# Varying a minibinder against a Bdelloidea gag domain protein

The target is a retrotransposon gag domain-containing protein from Bdelloidea, possibly a single domain of it.

Target sequence: MQEMEMNSMEIRQLHLSRKEVMKKISELSGESNETDIDEWLFGLNNLFSLMKLKDETKILEIMSKLTGPALRWYQENLRSFINWNDAEKALRDRFKEFRSD

Starting minibinder: SEEEEEEKAEQDLKFIKFLVPIIRQFLEELRETDDREEKEDLIAVIRFLVRIAKALLAKVSPSGEPEEEIEEFYEFLAEAEEEVEEAEEELEQ

The predicted pose of the binder on its target:
């Protein structure tokens, strides 16, 4: 993967704007069948990569986009996530059955 | 491989489509705000996201994809850059 070059000021500015960018991302509740979990995670993964977030931060940040049953489920499993890959897999497994794909 | 290049171009285009509504929402906020600090923050984040989208679009463009959609992305990004420059000029008055 060819990493896009960013200077330290751009990285700092994106970190400062992280909460605002996250507000623009759709929420996942587990009550709606309109969200494609694979597409949702695709966008988030690319954003996390641009912001150079550490796994621990990714695991916590995505919680701001979870509501209702999805949030409760995620919080119940939070301690089992060692890295972002664990959380991502759990999210796909939990919500992929909701849609045929 | 040729298959890998097509998949990468499709993923890049998909991410551009993901970024566009985010940029659009920030532009709407930029138009509505009178707060200098908020304007500065919005200018910076929009400028960065536009730069990323343009870089991705340049990688997709040489692949021979439909020109109309790609042209629409370039036009949108150019308009976003103009709005950011105008807002920045207002801050410097």
């Amino acid at each position: 993967m060819q990493e896009m070059e960013m200077n330290s000021m751009e990285i700092r500015q994106l970190h400062l704007s992280r909460k605002e960018v996250m507000k623009k991302i759709s929420e996942l509740s587990g009550e709606s069948n309109e969200t494609d979990i694979d597409e949702w995670l695709f966008g988030l993964n690319n954003l996390f990569s641009l912001m150079k977030l550490k796994d621990e931060t990714k695991i916590l940040e995505i919680m701001s986009k979870l509501t209702g049953p999805a949030l409760r489920w995620y919080q119940e499993n939070l301690r089992s996530f060692i890295n972002w890959n664990d959380a991502e897999k759990a999210l796909r497994d939990r919500f992929k059955e909701f849609r045929s794909d | 491989s040729e298959e890998e290049e097509e998949e990468k171009a499709e993923q890049d285009l998909k991410f551009i489509k993901f970024l566009v509504p985010i940029i659009r929402q920030f532009l709407e906020e930029l138009r509505e705000t009178d707060d200098r600090e908020e304007k500065e923050d919005l200018i910076a984040v929009i400028r960065f996201l536009v730069r990323i989208a343009k870089a991705l679009l340049a990688k997709v463009s040489p692949s021979g994809e439909p020109e109309e959609e790609i042209e629409e992305f370039y036009e949108f990004l150019a308009e976003a850059e103009e709005e950011v420059e105008e807002a920045e000029e207002e801050l410097e008055q």

All structures and shifts in binding described here are computed predictions, and none has been checked by measurement.

## The first helix and its neighbours

The first variant changes the binder's glutamine 11 to asparagine and lysine 14 to arginine, and is predicted to bind better. Both positions still rest against the target's Phe42, but Arg14 adds a salt bridge to target Glu39. That charge pair plausibly helps, though neither change is tested alone. This variant becomes the parent, the design on which further changes are made.

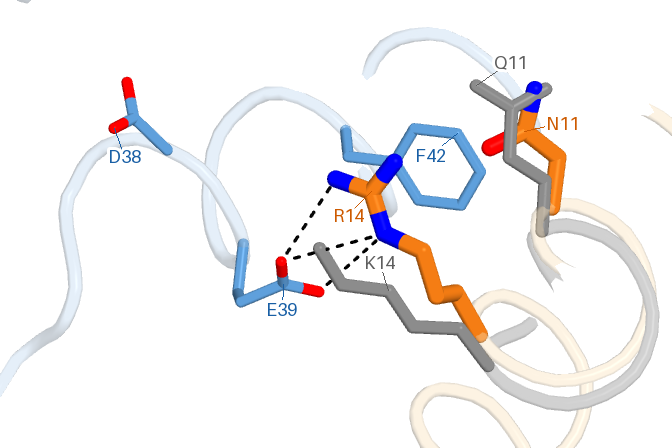
Lysine 14 to arginine and glutamine 11 to asparagine near target Asp38, Glu39 and Phe42, with old side chains gray, new ones orange and target residues blue. Dashes in these pictures mark polar contacts in a single prediction; the description keeps to bonds found in a majority of the models.

Changing aspartate 12 to tyrosine and leucine 19 to alanine makes the modelled interaction much weaker. No reliable pose emerges. Asp12 has no steady target contact in the parent and Leu19 only grazes target Leu47, so the contacts do not explain the loss.

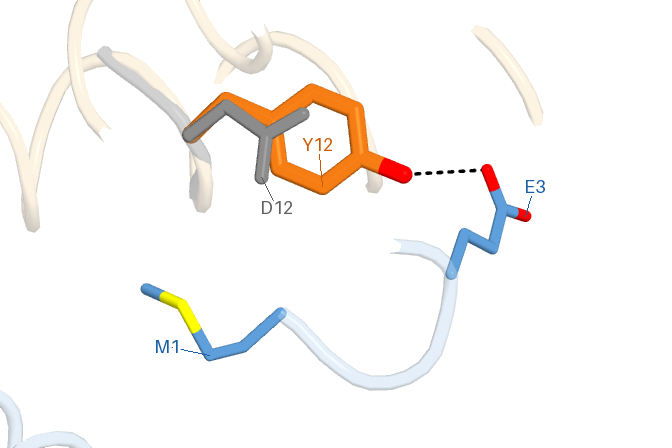
Aspartate 12 to tyrosine, with target Met1 and Glu3.

With glutamine 25 to glycine and phenylalanine 48 to leucine, the design is superior by the score. Gly25 gives up a hydrogen bond to the backbone of target Lys24. On the second helix, Leu48 keeps the ring's contacts with target Met6, Glu10 and Leu14 and adds Gln13, while binder Ile22 now reaches target Ile25. The helices may simply seat better. Both changes pass into the parent.

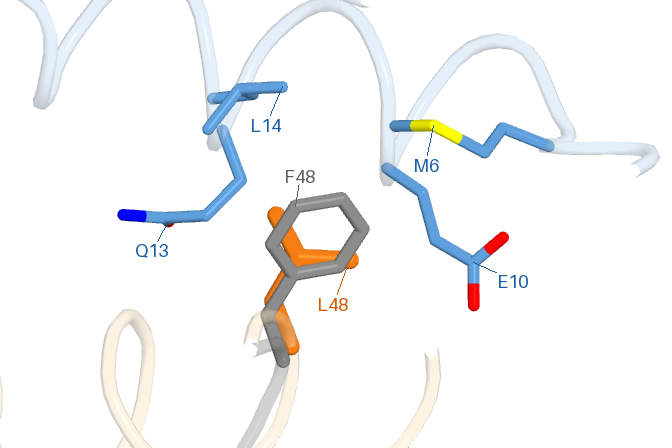
Phenylalanine 48 to leucine among target Met6, Glu10, Gln13 and Leu14.

The variant with phenylalanine 15 to tyrosine and arginine 51 to isoleucine is predicted to bind far worse. Phe15 lies against the target's Met1, Gly43, Asn46, Leu47 and Leu50, whereas tyrosine keeps only Asn46, perhaps because its hydroxyl suits this largely oily patch poorly. Ile51 also cannot make arginine's salt bridge to target Glu10.

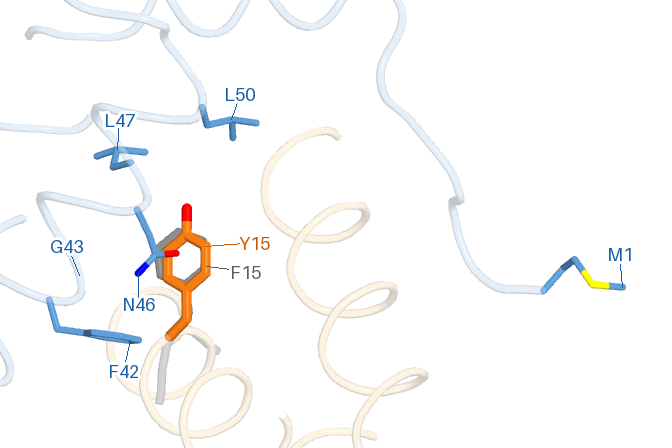
Phenylalanine 15 to tyrosine beside target Asn46, Leu47 and Leu50.

Arginine 14 to tryptophan, phenylalanine 26 to tyrosine and glutamate 29 to glutamine are together far inferior by the score. In the parent, Arg14 and Glu29 pair with target Glu39 and Lys24, and Phe26 covers target Glu20, Val21 and Lys24. Both charges are gone, but without a dependable pose the cause stays open.

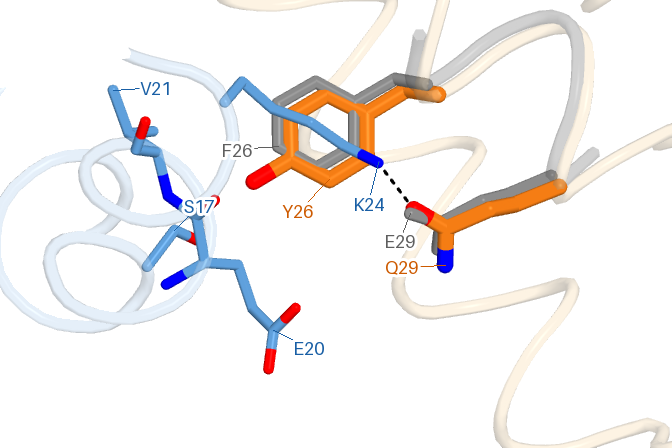
Phenylalanine 26 to tyrosine and glutamate 29 to glutamine near target Glu20, Val21 and Lys24.

## The faces opposite target Phe42 and Lys24

When arginine 14 goes to tyrosine and lysine 59 to arginine, the modelled interaction gets weaker. Tyr14 still leans on target Phe42 but has no charge to offer Glu39. Arg59 trades lysine's salt bridge with target Glu3 for a hydrogen bond to that residue's backbone.

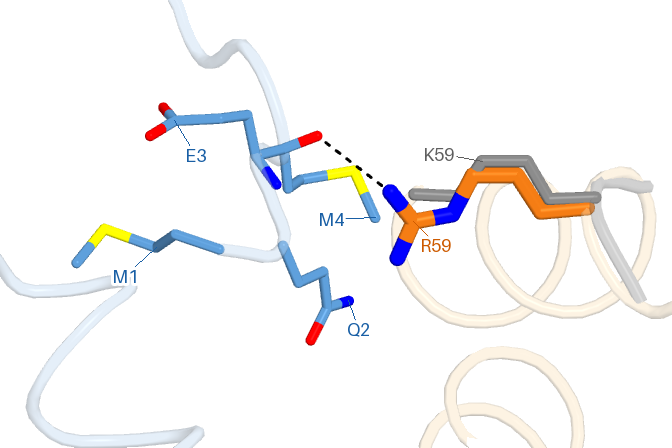
Lysine 59 to arginine beside target Gln2, Glu3 and Met4.

Changing arginine 14 to leucine and phenylalanine 15 to leucine gives much worse predicted binding. The bridge to target Glu39 disappears again, and Leu15 touches only target Asn46. Leucine is hydrophobic, yet it seems to lack the ring's reach toward the target's Leu47 and Leu50.

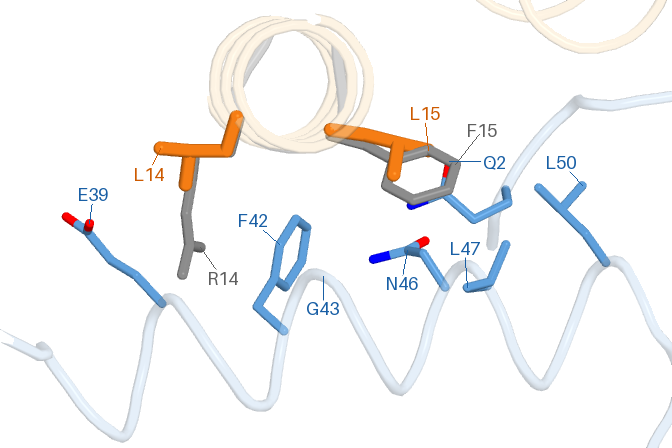
Arginine 14 to leucine and phenylalanine 15 to leucine, facing target Glu39, Phe42, Asn46 and Leu47.

A variant carrying aspartate 12 to asparagine and phenylalanine 18 to glutamine is far inferior by the score. Position 12 loses only a glancing touch with target Met1. Phe18, however, nestles among target Ile25, Gly43, Leu44 and Leu47, and glutamine exchanges this for hydrogen bonds to the backbone of Glu39 and Gly43. These probably cannot repay the lost hydrophobic burial.

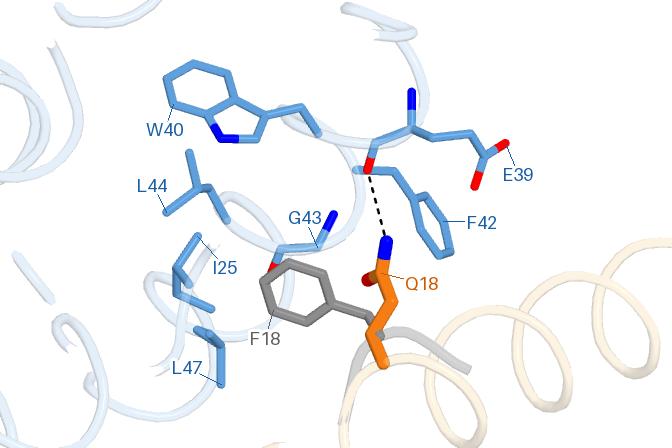
Phenylalanine 18 to glutamine among target Ile25, Glu39, Gly43, Leu44 and Leu47.

Pairing phenylalanine 15 to leucine with glutamate 29 to glycine greatly weakens the modelled interaction. Leu15 again holds only target Asn46, and Gly29 abandons the salt bridge to target Lys24. Arg14 is intact this time, which adds to the suspicion that position 15 needs its ring.

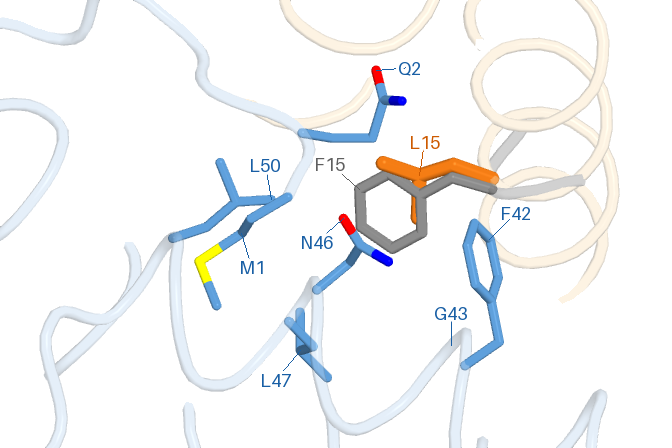
Phenylalanine 15 to leucine near target Gly43, Asn46, Leu47 and Leu50.

With arginine 14 to serine, phenylalanine 26 to valine and arginine 51 to glycine, the design is predicted to bind far worse. The salt bridges to target Glu39 and Glu10 both vanish, and the short Val26 keeps target Lys24 but misses Glu20 and Val21. Any of these losses could contribute.

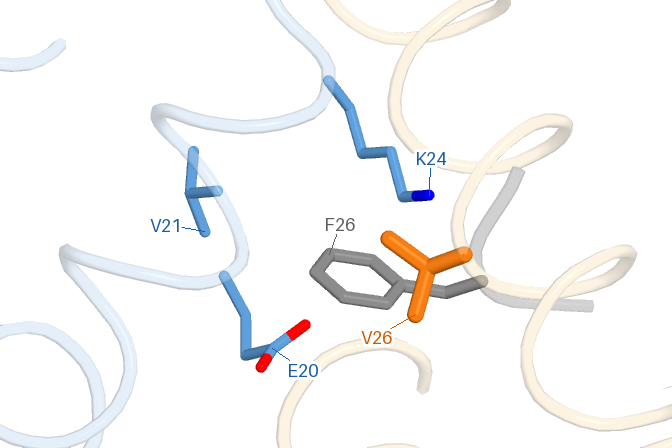
Phenylalanine 26 to valine opposite target Glu20, Val21 and Lys24.

Arginine 14 to glutamine with phenylalanine 26 to tyrosine is far inferior by the score. The complex has no trustworthy pose, as with the earlier Tyr26 variant. The added hydroxyl may be unwelcome near target Val21, but both variants also remove Arg14, the partner of target Glu39.

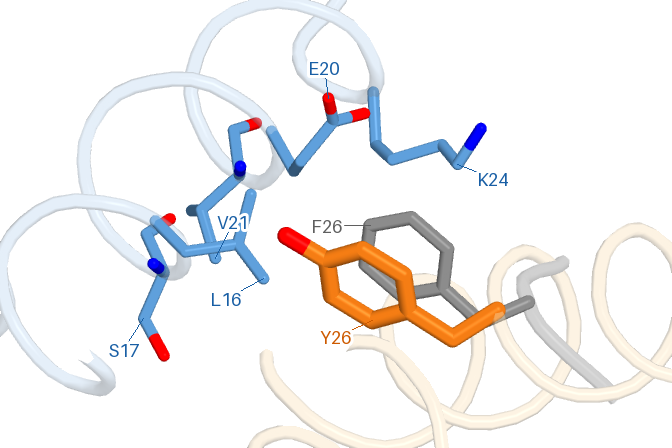
Phenylalanine 26 to tyrosine near target Ser17, Glu20, Val21 and Lys24.

## The second helix and the target's amino terminus

Changing arginine 51 to lysine and lysine 59 to glutamine leaves predicted binding about the same, so the parent stays. Lys51 preserves the salt bridge to target Glu10, suggesting that either positive residue serves. Gln59 loses the bridge to target Glu3, which therefore looks dispensable. By inference, the earlier Tyr14 and Arg59 variant more likely suffered at position 14.

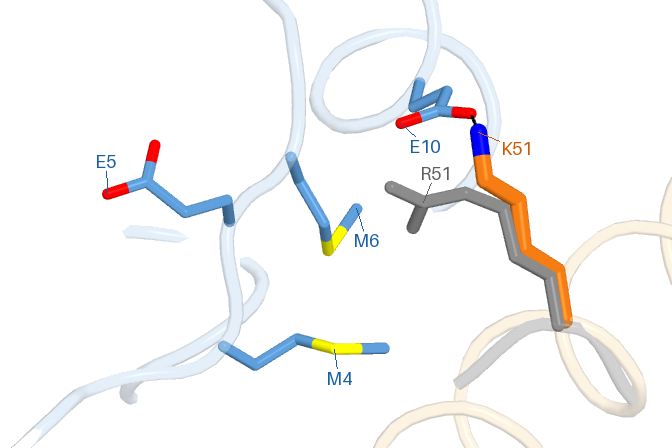
Arginine 51 to lysine beside target Glu5, Met6 and Glu10.

Aspartate 12 to asparagine, glutamate 29 to aspartate and alanine 55 to arginine together make the modelled interaction stronger. Ala55 simply touches target Met4, whereas Arg55 hydrogen-bonds to the backbone of target Glu5 and joins binder Arg51 in pairing with Glu10. The shorter Asp29 keeps its bridge to target Lys24 without crowding the like-charged Glu20. Asn12 makes no steady contact, and its acceptance here points to Gln18 as the earlier liability. The credit cannot be divided, and all three changes enter the parent.

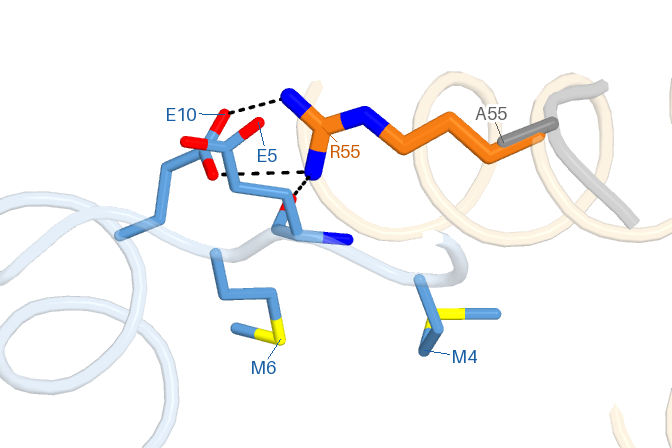
Alanine 55 to arginine near target Met4, Glu5, Met6 and Glu10.

## Along the target's helices

The variant with phenylalanine 26 to arginine and lysine 59 to glutamate is predicted to bind worse. Arg26 gains a salt bridge and a backbone hydrogen bond with target Glu20, but leaves Val21 and sets its charge near the positive Lys24. Repulsion may outweigh the new bonds. Position 59 only brushes the target either way, though its charge reversal near target Glu3 could also count.

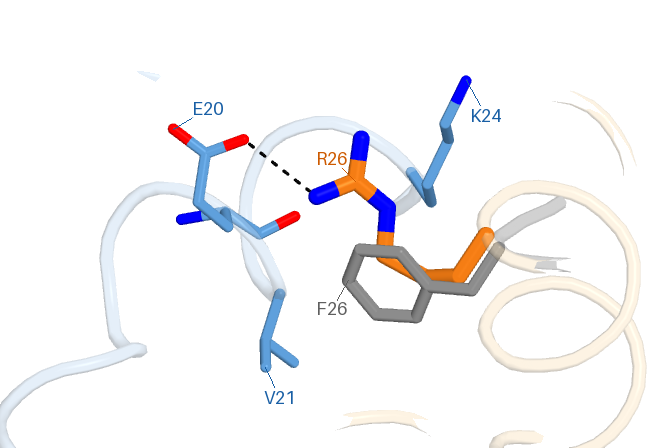
Phenylalanine 26 to arginine beside target Glu20, Val21 and Lys24.

Asparagine 11 to isoleucine with phenylalanine 15 to lysine is inferior by the score. Ile11 keeps the contact with target Phe42. Lys15 finds a salt bridge to target Glu3 and touches Phe42 and Asn46, but leaves Gly43, Leu47 and Leu50. Binder Phe18 and Ile22 lose contacts too, so the new charge pair seems a poor trade for hydrophobic packing.

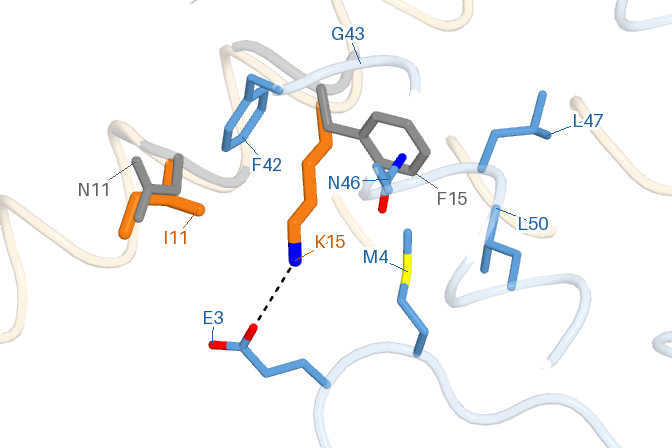
Phenylalanine 15 to lysine and asparagine 11 to isoleucine, with target Glu3, Phe42, Asn46 and Leu47.

Combining phenylalanine 26 to leucine, valine 45 to threonine and lysine 59 to glutamine leaves the modelled interaction essentially unchanged. Leu26 retains target Glu20 and Lys24 but not Val21, and Gln59 has no steady contact. Thr45 adds a hydrogen bond to target Ser17, which valine only touches, yet the combination brings no net gain.

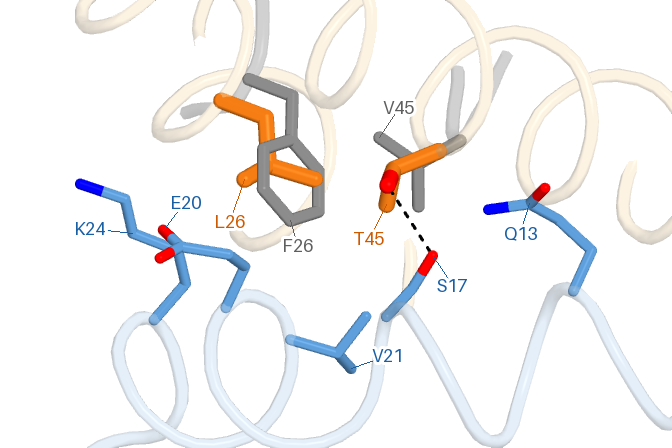
Phenylalanine 26 to leucine and valine 45 to threonine near target Ser17, Glu20 and Lys24.

Phenylalanine 26 to leucine with glutamate 38 to glutamine is level with the parent by the score. Position 38 has no steady target contact before or after. Leu26 again covers target Glu20 and Lys24, implying that neither the ring nor its contact with Val21 is essential.

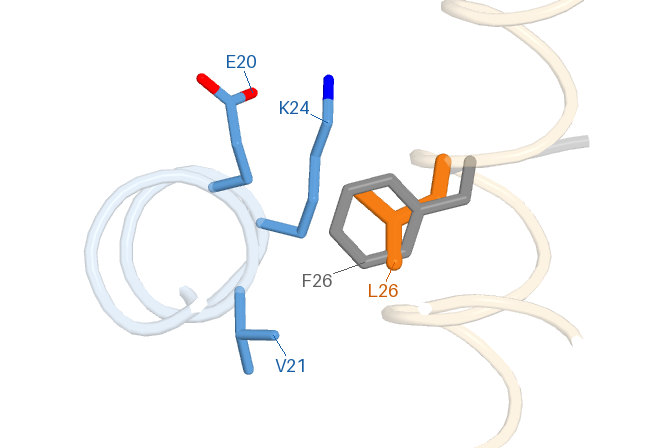
Phenylalanine 26 to leucine opposite target Glu20, Val21 and Lys24.

With lysine 8 to glycine and alanine 44 to methionine, predicted binding hardly moves. Neither residue at position 8 engages the target. Met44 lies against target Gln13, replacing a hydrogen bond from alanine's backbone in an apparently even exchange.

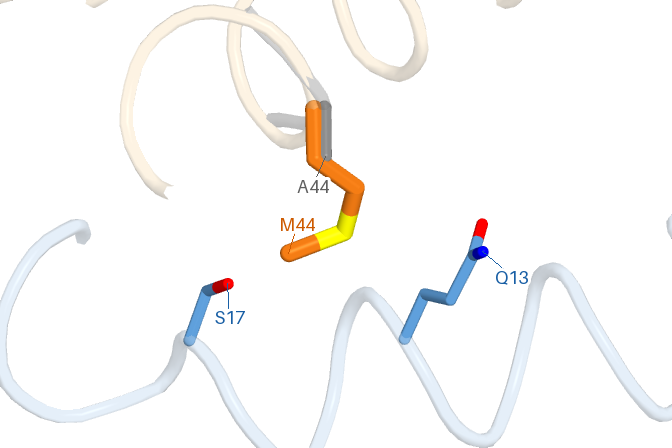
Alanine 44 to methionine near target Gln13 and Ser17.

Alanine 44 to methionine with isoleucine 70 to valine is predicted to bind about as well as the parent. Position 70, on the third helix, makes no steady target contact. Met44 again meets target Gln13, and the extra bulk appears to earn nothing.

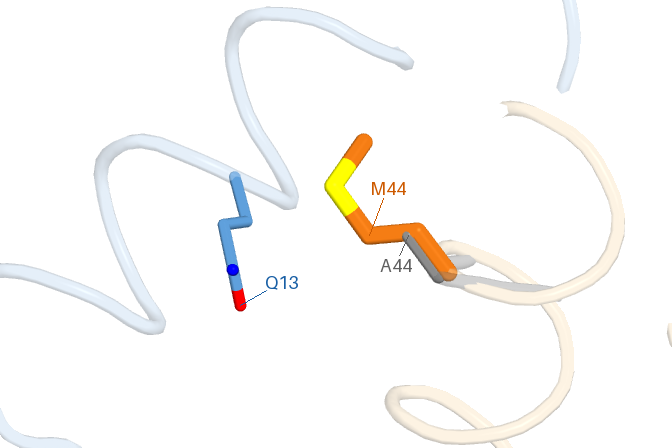
Alanine 44 to methionine beside target Gln13.

## What the target asks of a binder

The best design is the last parent, which is predicted to bind far better than the start. It carries Asn11, Asn12, Arg14, Gly25, Asp29, Leu48 and Arg55.

Final sequence: SEEEEEEKAENNLRFIKFLVPIIRGFLEDLRETDDREEKEDLIAVIRLLVRIAKRLLAKVSPSGEPEEEIEEFYEFLAEAEEEVEEAEEELEQ

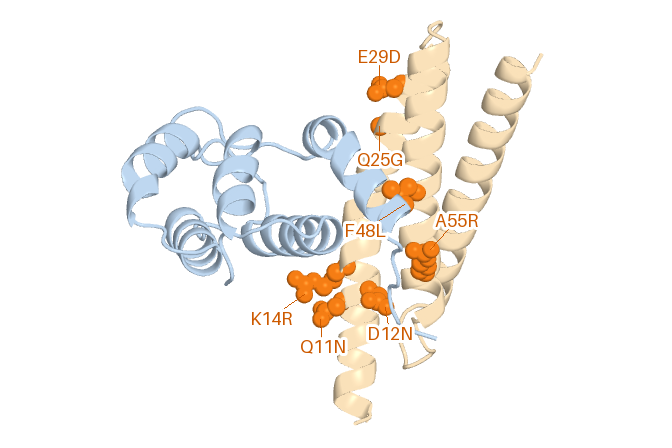
The final complex, with the target pale blue, the binder pale orange and side chains that differ from the start as orange spheres.

The predictions favor a hydrophobic centre, with binder Phe15 and Phe18 against the target's Gly43, Leu47 and surrounding residues. Binder Ile22, Leu48, Ile52 and Leu56 extend this packing toward target Val21, Leu14, Met6 and Met4. Position 26 appears to want a sizeable nonpolar side chain, either phenylalanine or leucine.

Around that centre, they favor complementary charges: arginine at binder position 14 for target Glu39, positive residues at 51 and 55 for target Glu10, and a short acid at 29 for target Lys24. Binder positions 44 and 59 appear more forgiving.

Since every variant combines changes, the cautions are inferences. The predictions argue against replacing either central phenylalanine, removing the charge at 14 or 51, and putting tyrosine, valine or arginine at 26. Above all, they discourage trading hydrophobic packing for a new hydrogen bond or salt bridge.